# Residue replacements in a minibinder against a KTSC domain-containing protein

The target was a KTSC domain-containing protein from Chlamydiales bacterium 38-26, possibly a single domain of it. Its site combined a strand available for backbone pairing, a neighbouring helix and several loops. All structures and binding outcomes described here were computed, not measured.

Target sequence: MENRKSITCGIGFADSEALSFKSDKDTVTVYLQAWNGVILKIEFIDYLCFFNLNTQYISDLCENSTGDLLQKVLDRHYQEIPFDHGYKLYQFIDISDDPVTEIVCKNLLITDVKDYP

Starting binder, 63 residues: MSEFVKEQVADFLGGYEYVIVFIEEVEFTFKARDEDGRLIRLSFYATREDDGYDVEYDYEYLD

In silico complex, binder last:
């Protein structure tokens, strides 16, 4: 049973185009162009996992409190998983309803940007 | 150390082997603890080339 929850920020992610998926040791940064041309910067700070097929067309961004990848990552990160660890599985979903980019992180931050760098 | 990285990546990829066959590029990074409890970031990068896949593994201790 999936606990999938679509994330909203006033703009839907349907018909979005991913401009980049980038990571460094602390942060995953995604730039998306929404259907209306607005460029969104999505940041996952202090992530535990970043799985990326680098797909161009995105239909949704979801948050899950459970999942096989989330459990596998927690099992390898912790010797004893804290009861209230706070991590979630974030999924960028393609047109076929498949998760094509997955990030394990506690939160995300979405901001409107004027330029794609 | 590279054998440890390869083993951890292979364990995760066992759940993704169907997807990997059909893609041009995969990036996979995750944070785990090694056998001594030290925090390590493990990375896997694969790209399709004309005659197969070019695969790189990397690791970095974080603490």
């Amino acid at each position: 049973m999936e606990n999938r929850k679509s994330i909203t920020c006033g703009i839907g992610f349907a018909d979005s185009e991913a401009l980049s998926f980038k990571s460094d040791k602390d942060t995953v940064t995604v730039y998306l162009q929404a259907w209306n041309g607005v460029i969104l910067k999505i940041e996952f700070i202090d992530y535990l996992c970043f799985f990326n097929l680098n797909t161009q067309y995105i239909s949704d961004l979801c948050e899950n409190s459970t999942g096989d990848l989330l459990q596998k990552v927690l099992d390898r990160h912790y010797q004893e998983i804290p009861f209230d660890h706070g991590y979630k599985l974030y999924q960028f979903i393609d047109i076929s309803d498949d998760p094509v980019t997955e990030i394990v992180c506690k939160n995300l931050l979405i901001t409107d940007v004027k330029d794609y760098p | 150390m590279s054998e440890f990285v390869k083993e951890q990546v292979a364990d995760f990829l066992g759940g993704y082997e169907y997807v990997i066959v059909f893609i041009e590029e995969v990036e996979f990074t995750f944070k785990a603890r090694d056998e001594d409890g030290r925090l390590i970031r493990l990375s896997f990068y694969a790209t399709r080339e004309d005659d197969g896949y070019d695969v790189e593994y990397d690791y970095e201790y974080l603490d």

The binder's first strand paired with the target backbone at L48, F50 and N52. Its first helix lay against target L69, K72, V73 and R76 and also reached F51 and E102. Each round applied one or two binder replacements to the baseline, meaning the best design so far.

## The binder strand near the target helix

Round 1 changed F to R at position 30 and R to I at position 33, both in the first strand. F30 had rested on target C49, while R33 had hydrogen-bonded to the backbone of target R76 and H77 and lain against H77. This variant was predicted to underperform the baseline in binding and was dropped. It had no reliable pose, so the cause was uncertain; either a charge beside C49 or the loss of the long R33 side chain could have hurt.

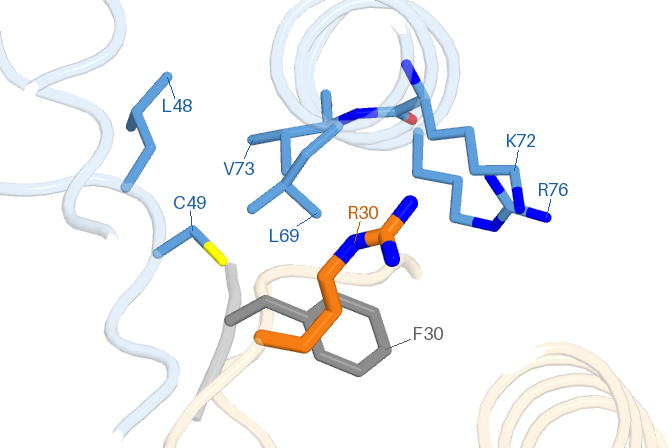
F to R at position 30, overlaid on the baseline pose near target C49, V73 and R76, with the old side chain gray, the new one orange and target residues blue. Each close-up shows one of several predicted models, with close polar atoms joined by dashes; only those that persist from model to model count as bonds in the text.

Round 2 changed A to I at position 32, a strand residue touching target R76. According to the structural model, the replacement greatly increased binding, and it entered the baseline. I32 still touched R76, while binder F28 gained contact with target L69 and binder K31 gained a backbone hydrogen bond to target H77. The larger, strand-favoring side chain probably filled space beside R76 and seated the strand more snugly.

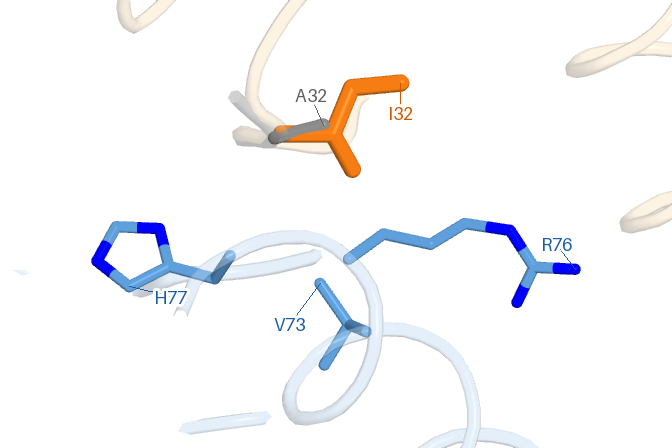
A to I at position 32, with target V73, R76 and H77.

## Where the two helices met

Round 3 changed F to D at position 12, where the ring had nestled among target L69, K72, V73 and R76. Judged against the baseline, the replacement sharply diminished predicted binding and was discarded. The binder could not be placed with confidence. Although K72 and R76 are positive, their long carbon stems form a greasy surface with L69 and V73, which a short carboxylate probably could not cover.

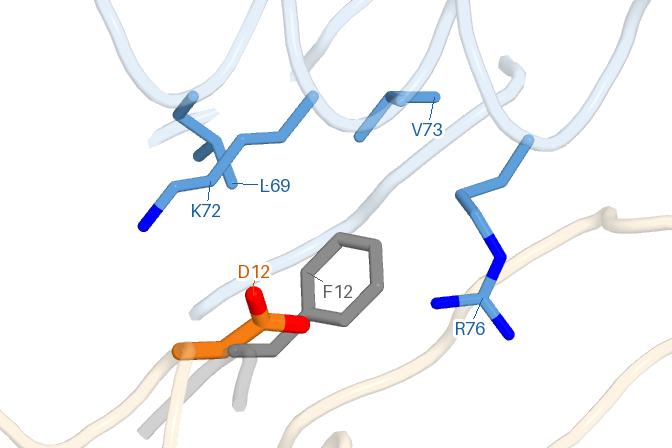
F to D at position 12, with target L69, K72, V73 and R76.

Round 4 changed D to Q at position 11 and F to E at position 12. D11 had made a salt bridge with target R76 and a backbone hydrogen bond to K72, beside the patch covered by F12. The computed outcome was a loss of binding, so the baseline stood. Q11 hydrogen-bonded to R76, and E12 formed salt bridges with K72 and R76. Charge pairs must compete with water, and these apparently did not make up for the ring and the D11 bridge.

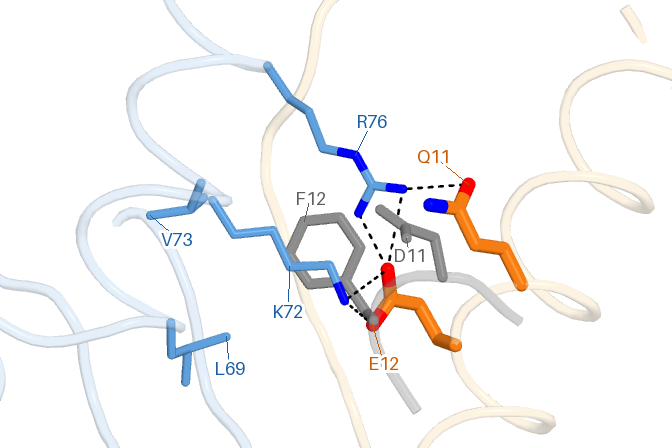
D to Q at position 11 and F to E at position 12, with target L69, K72, V73 and R76.

Round 5 changed F to Y at position 12, on that same patch, and L to V at position 62, a loop residue touching target K25. The variant fell far short of the baseline in predicted binding and was set aside. Y12 kept target L69 and K72 but lost V73 and R76, V62 had no lasting contact, and binder F28 and K31 lost some packing. The added hydroxyl may have displaced the ring, though its effect was not isolated.

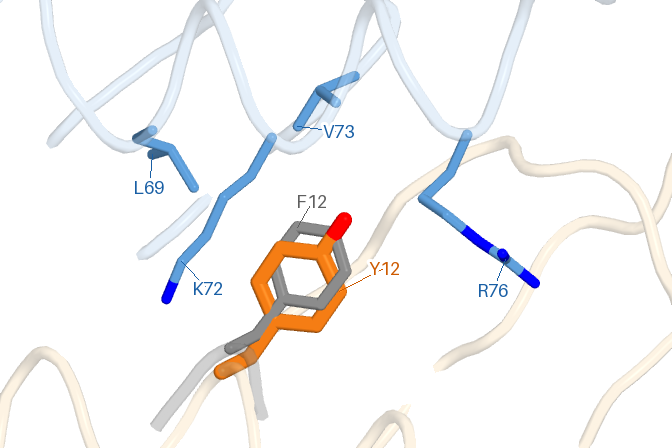
F to Y at position 12, with target L69, K72, V73 and R76.

## The paired strands and the region around target L53

Round 6 changed V to A at position 26 and L to E at position 62. Strand residue V26 had lain against target F51 and L53, and L62 against K25. In the model, the pair left binding essentially unaffected and was not kept. A26 only grazed target F51, N52 and L53, and E62 made no stable contact. Gains elsewhere, including a salt bridge from binder D11 to target K72, may have offset the losses. The tolerance at position 62 also pointed to tyrosine as the likelier problem in round 5.

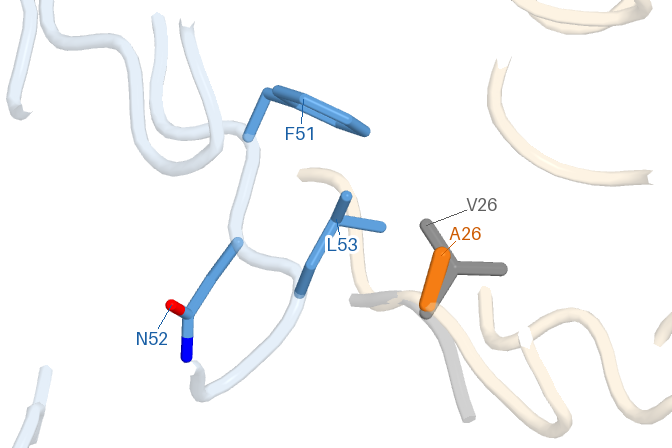
V to A at position 26, with target F51, N52 and L53.

Round 7 changed F to M at position 28 and F to V at position 30. F28 had contacted target C49, F51 and L69, and F30 had contacted C49. Relative to the baseline, the pair conferred improved predicted binding, and both were carried forward. M28 kept only F51, and V30 kept C49. Binder E27 and T29 gained packing against target N52 and Y47, respectively, and binder D11 bridged to target K72, although some other contacts disappeared. Slimmer nonpolar side chains may have let the strands settle together, but neither replacement could be credited alone.

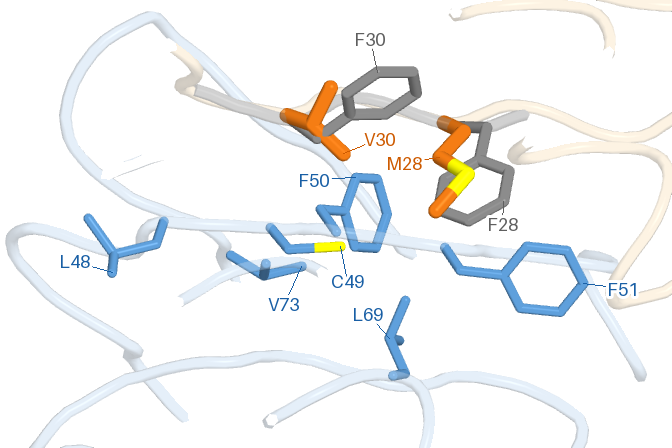
F to M at position 28 and F to V at position 30, with target C49, F51, L69 and V73.

Round 8 changed E to Q at position 24, a loop residue without a persistent target contact. The predicted outcome was no real change in binding, and E24 stayed. Q24 was equally unengaged, suggesting that this charge mattered little.

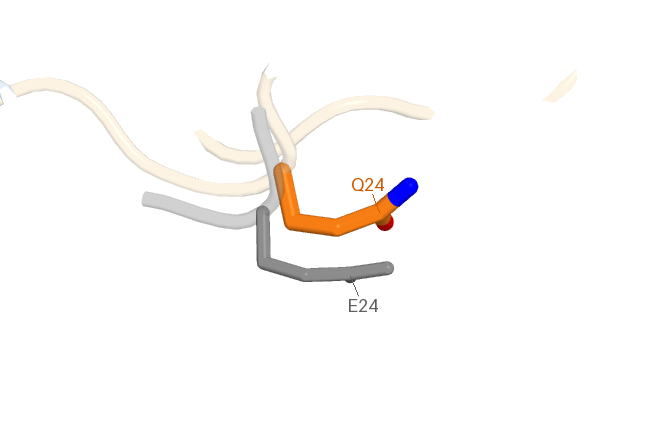
E to Q at position 24, with no target residue near enough to draw.

Round 9 changed V to L at position 19 in the helix and V to L at position 26 in the strand. Both valines had touched target L53, and V26 had also touched F51. The binder carrying both leucines outperformed the baseline in predicted binding and replaced it. L19 now lay against target D98, while L26 retained F51 and L53. Longer nonpolar side chains plausibly filled this end of the interface better, though their separate contributions were unknown.

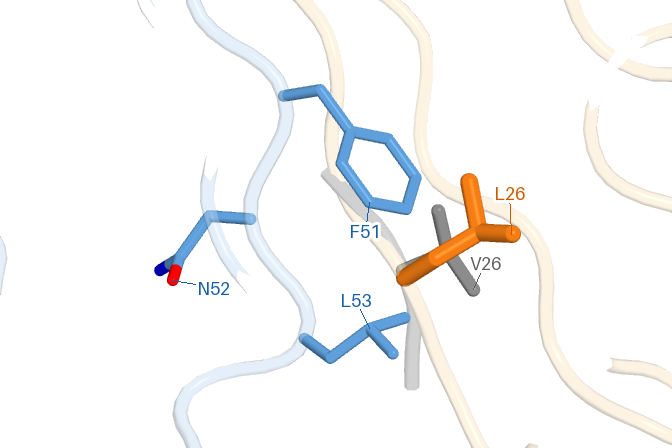
V to L at position 26, with target F51, N52 and L53.

Round 10 changed Y to A at position 18 in the helix and E to S at position 25 in the strand. These had only brushed target P99 and L53, respectively. According to the model, the pair left binding about the same, and neither was retained. A18 had no regular partner, S25 still skimmed L53, and binder L19 picked up contact with L53. Both replaced side chains seemed peripheral.

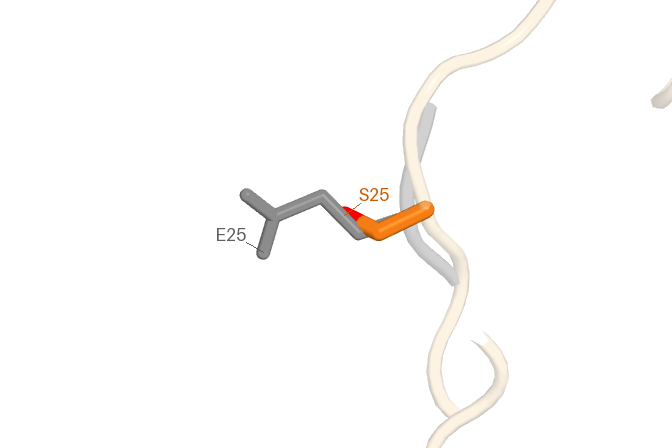
E to S at position 25, with no target residue within drawing range.

## The binder helix, its loop and the adjoining strand

Round 11 changed Y to F at position 16 and V to K at position 30. Helix residue Y16 had leaned on target F51 and hydrogen-bonded to E102, while V30 had touched C49. Against the baseline, the pair conferred greatly diminished predicted binding and was rejected. The pose shifted: K30 still reached C49, but F16 had no stable contact, binder Q8 lost its bond to target R76, and binder D11 lost its salt bridges. Removing the anchoring hydroxyl, placing a charge in a nonpolar spot, or both could have been responsible.

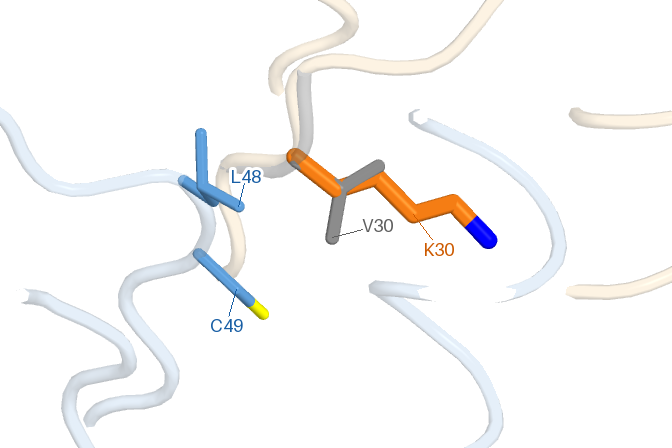
V to K at position 30, with target L48 and C49.

Round 12 changed V to K at position 21, a helix residue with no consistent target partner. The result was no appreciable change in computed binding, and V21 remained. K21 also stayed clear of the target, where water could presumably accommodate its charge.

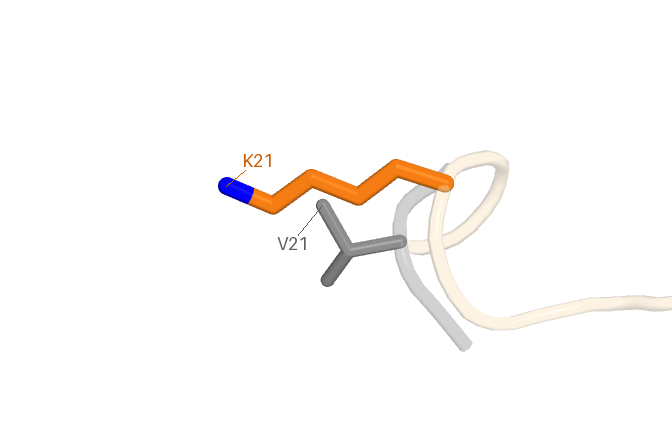
V to K at position 21, with no target residue close enough to show.

Round 13 changed E to Q at position 24 again, now on the newer baseline, where this loop residue still lacked a firm contact. The variant roughly matched the baseline in predicted binding and was not adopted. Q24 again found no partner, consistent with a position outside the interface.

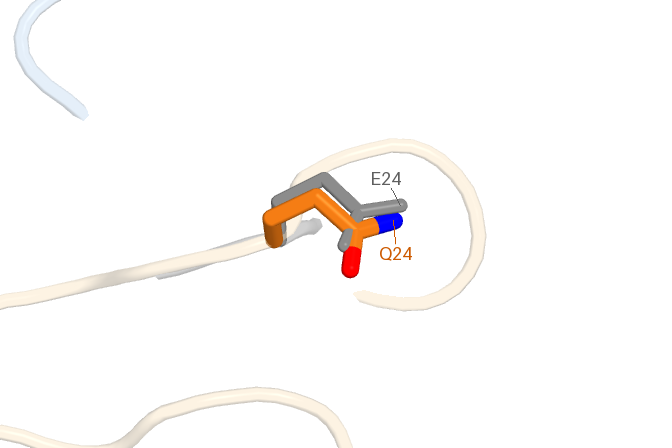
E to Q at position 24, with no target residue in drawing range.

Round 14 changed only E to S at position 25, which had lightly touched target L53. In the structural model, this left binding effectively unaltered, and the baseline was kept. S25 made the same glancing contact, supporting the inference from round 10 that the glutamate added little.

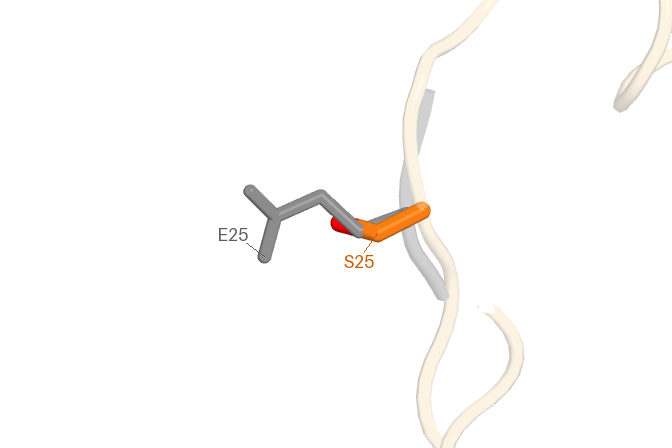
E to S at position 25, with no target residue near enough to show.

Round 15 changed Q to E at position 8 and Y to K at position 16, both in the helix. Q8 had hydrogen-bonded to target R76, and Y16 had engaged F51 and E102. Compared with the baseline, the pair gave far weaker predicted binding and was dropped. No dependable pose emerged. Each new charge could in principle have paired with an opposite one on the target, but that apparently could not substitute for the fit of the original amide and aromatic ring.

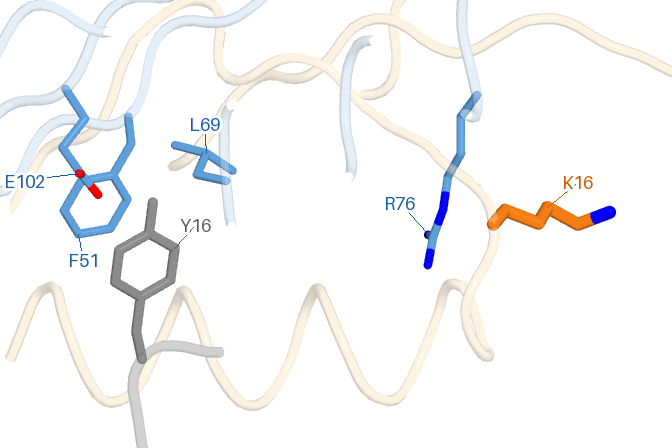
Y to K at position 16, overlaid on the baseline pose with target F51, L69, R76 and E102.

Round 16 changed only Q to W at position 8, the hydrogen-bond partner of target R76. The modelled outcome was a large loss of binding, and Q8 stayed. The variant's placement was too uncertain to assign contacts. Tryptophan may have both removed the hydrogen bond and crowded R76, which binder D11, F12 and I32 already surrounded.

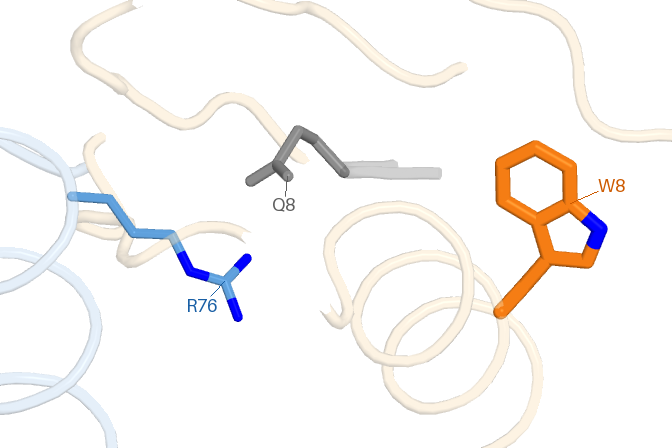
Q to W at position 8, with target R76.

Round 17 changed L to I at position 26 and T to Y at position 29. L26 had covered target F51 and L53, while T29 had touched Y47 and paired with the backbone of F50. This binder underperformed the baseline in predicted binding and was not kept. I26 retained the same partners, and Y29 kept the backbone bond but lay against F50 instead of Y47. Binder V30 also gained contact with target V73, and binder R41 with target Y47, so the contacts did not readily explain the decline.

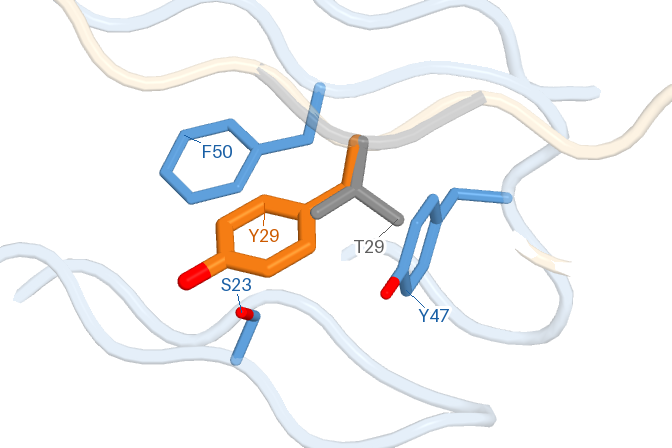
T to Y at position 29, with target S23, Y47 and F50.

Round 18 changed V to L at position 5, an early helix residue without a sustained target contact. According to the model, binding was largely unaffected, and V5 was retained. L5 did not engage the target either, so its extra carbon probably had nothing to cover.

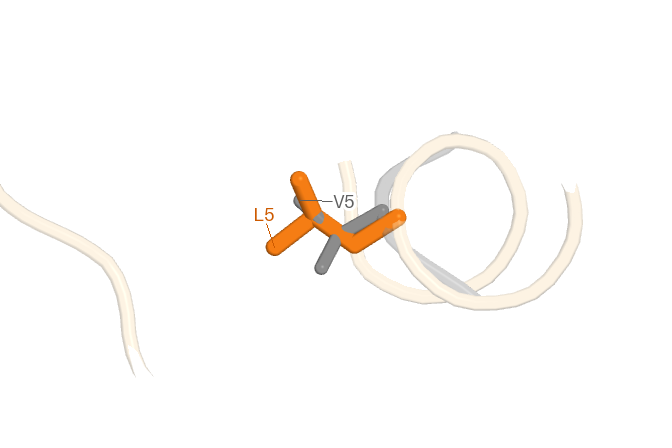
V to L at position 5, with no target residue close enough to draw.

## The interface as a whole

The best design was the baseline from round 9, which carried L19, L26, M28, V30 and I32. It was predicted to bind far better than the start, with a confidently modelled interface.

Final sequence: MSEFVKEQVADFLGGYEYLIVFIEELEMTVKIRDEDGRLIRLSFYATREDDGYDVEYDYEYLD

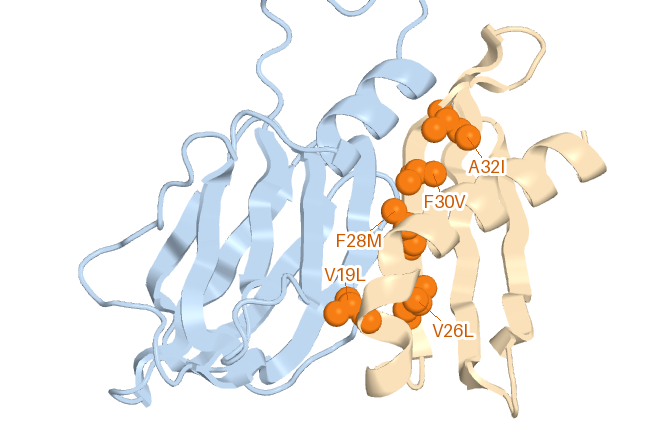
The final complex, with the target pale blue, the binder pale orange and side chains that differ from the start as orange spheres.

The predictions favored a binder strand whose backbone, at positions 27, 29, 31 and 33, paired with target N52, F50, L48 and R76, with medium-sized nonpolar side chains in between. Isoleucine at position 32, against target R76, gave the clearest individual gain. Binder M28 and V30, over target F51 and C49, were favored as a pair, as were binder L19 and L26 near target D98 and L53.

On the binder helix, the predictions favored keeping phenylalanine at position 12 against the target helix, tyrosine at 16 for target F51 and E102, and glutamine at 8 for R76. Binder D11 supplied salt bridges to target K72 and R76. The replacements tried at positions 5, 18, 21, 24 and 25 made little predicted difference.

The models argued against acidic residues at position 12 and tryptophan at 8. With less certainty, because they came in pairs, they also disfavored tyrosine at 12 or 29, a positive charge at 30, and the loss of Y16 or R33. Overall, well-fitted nonpolar packing around the existing hydrogen bonds was predicted to serve this target better than added complementary charges.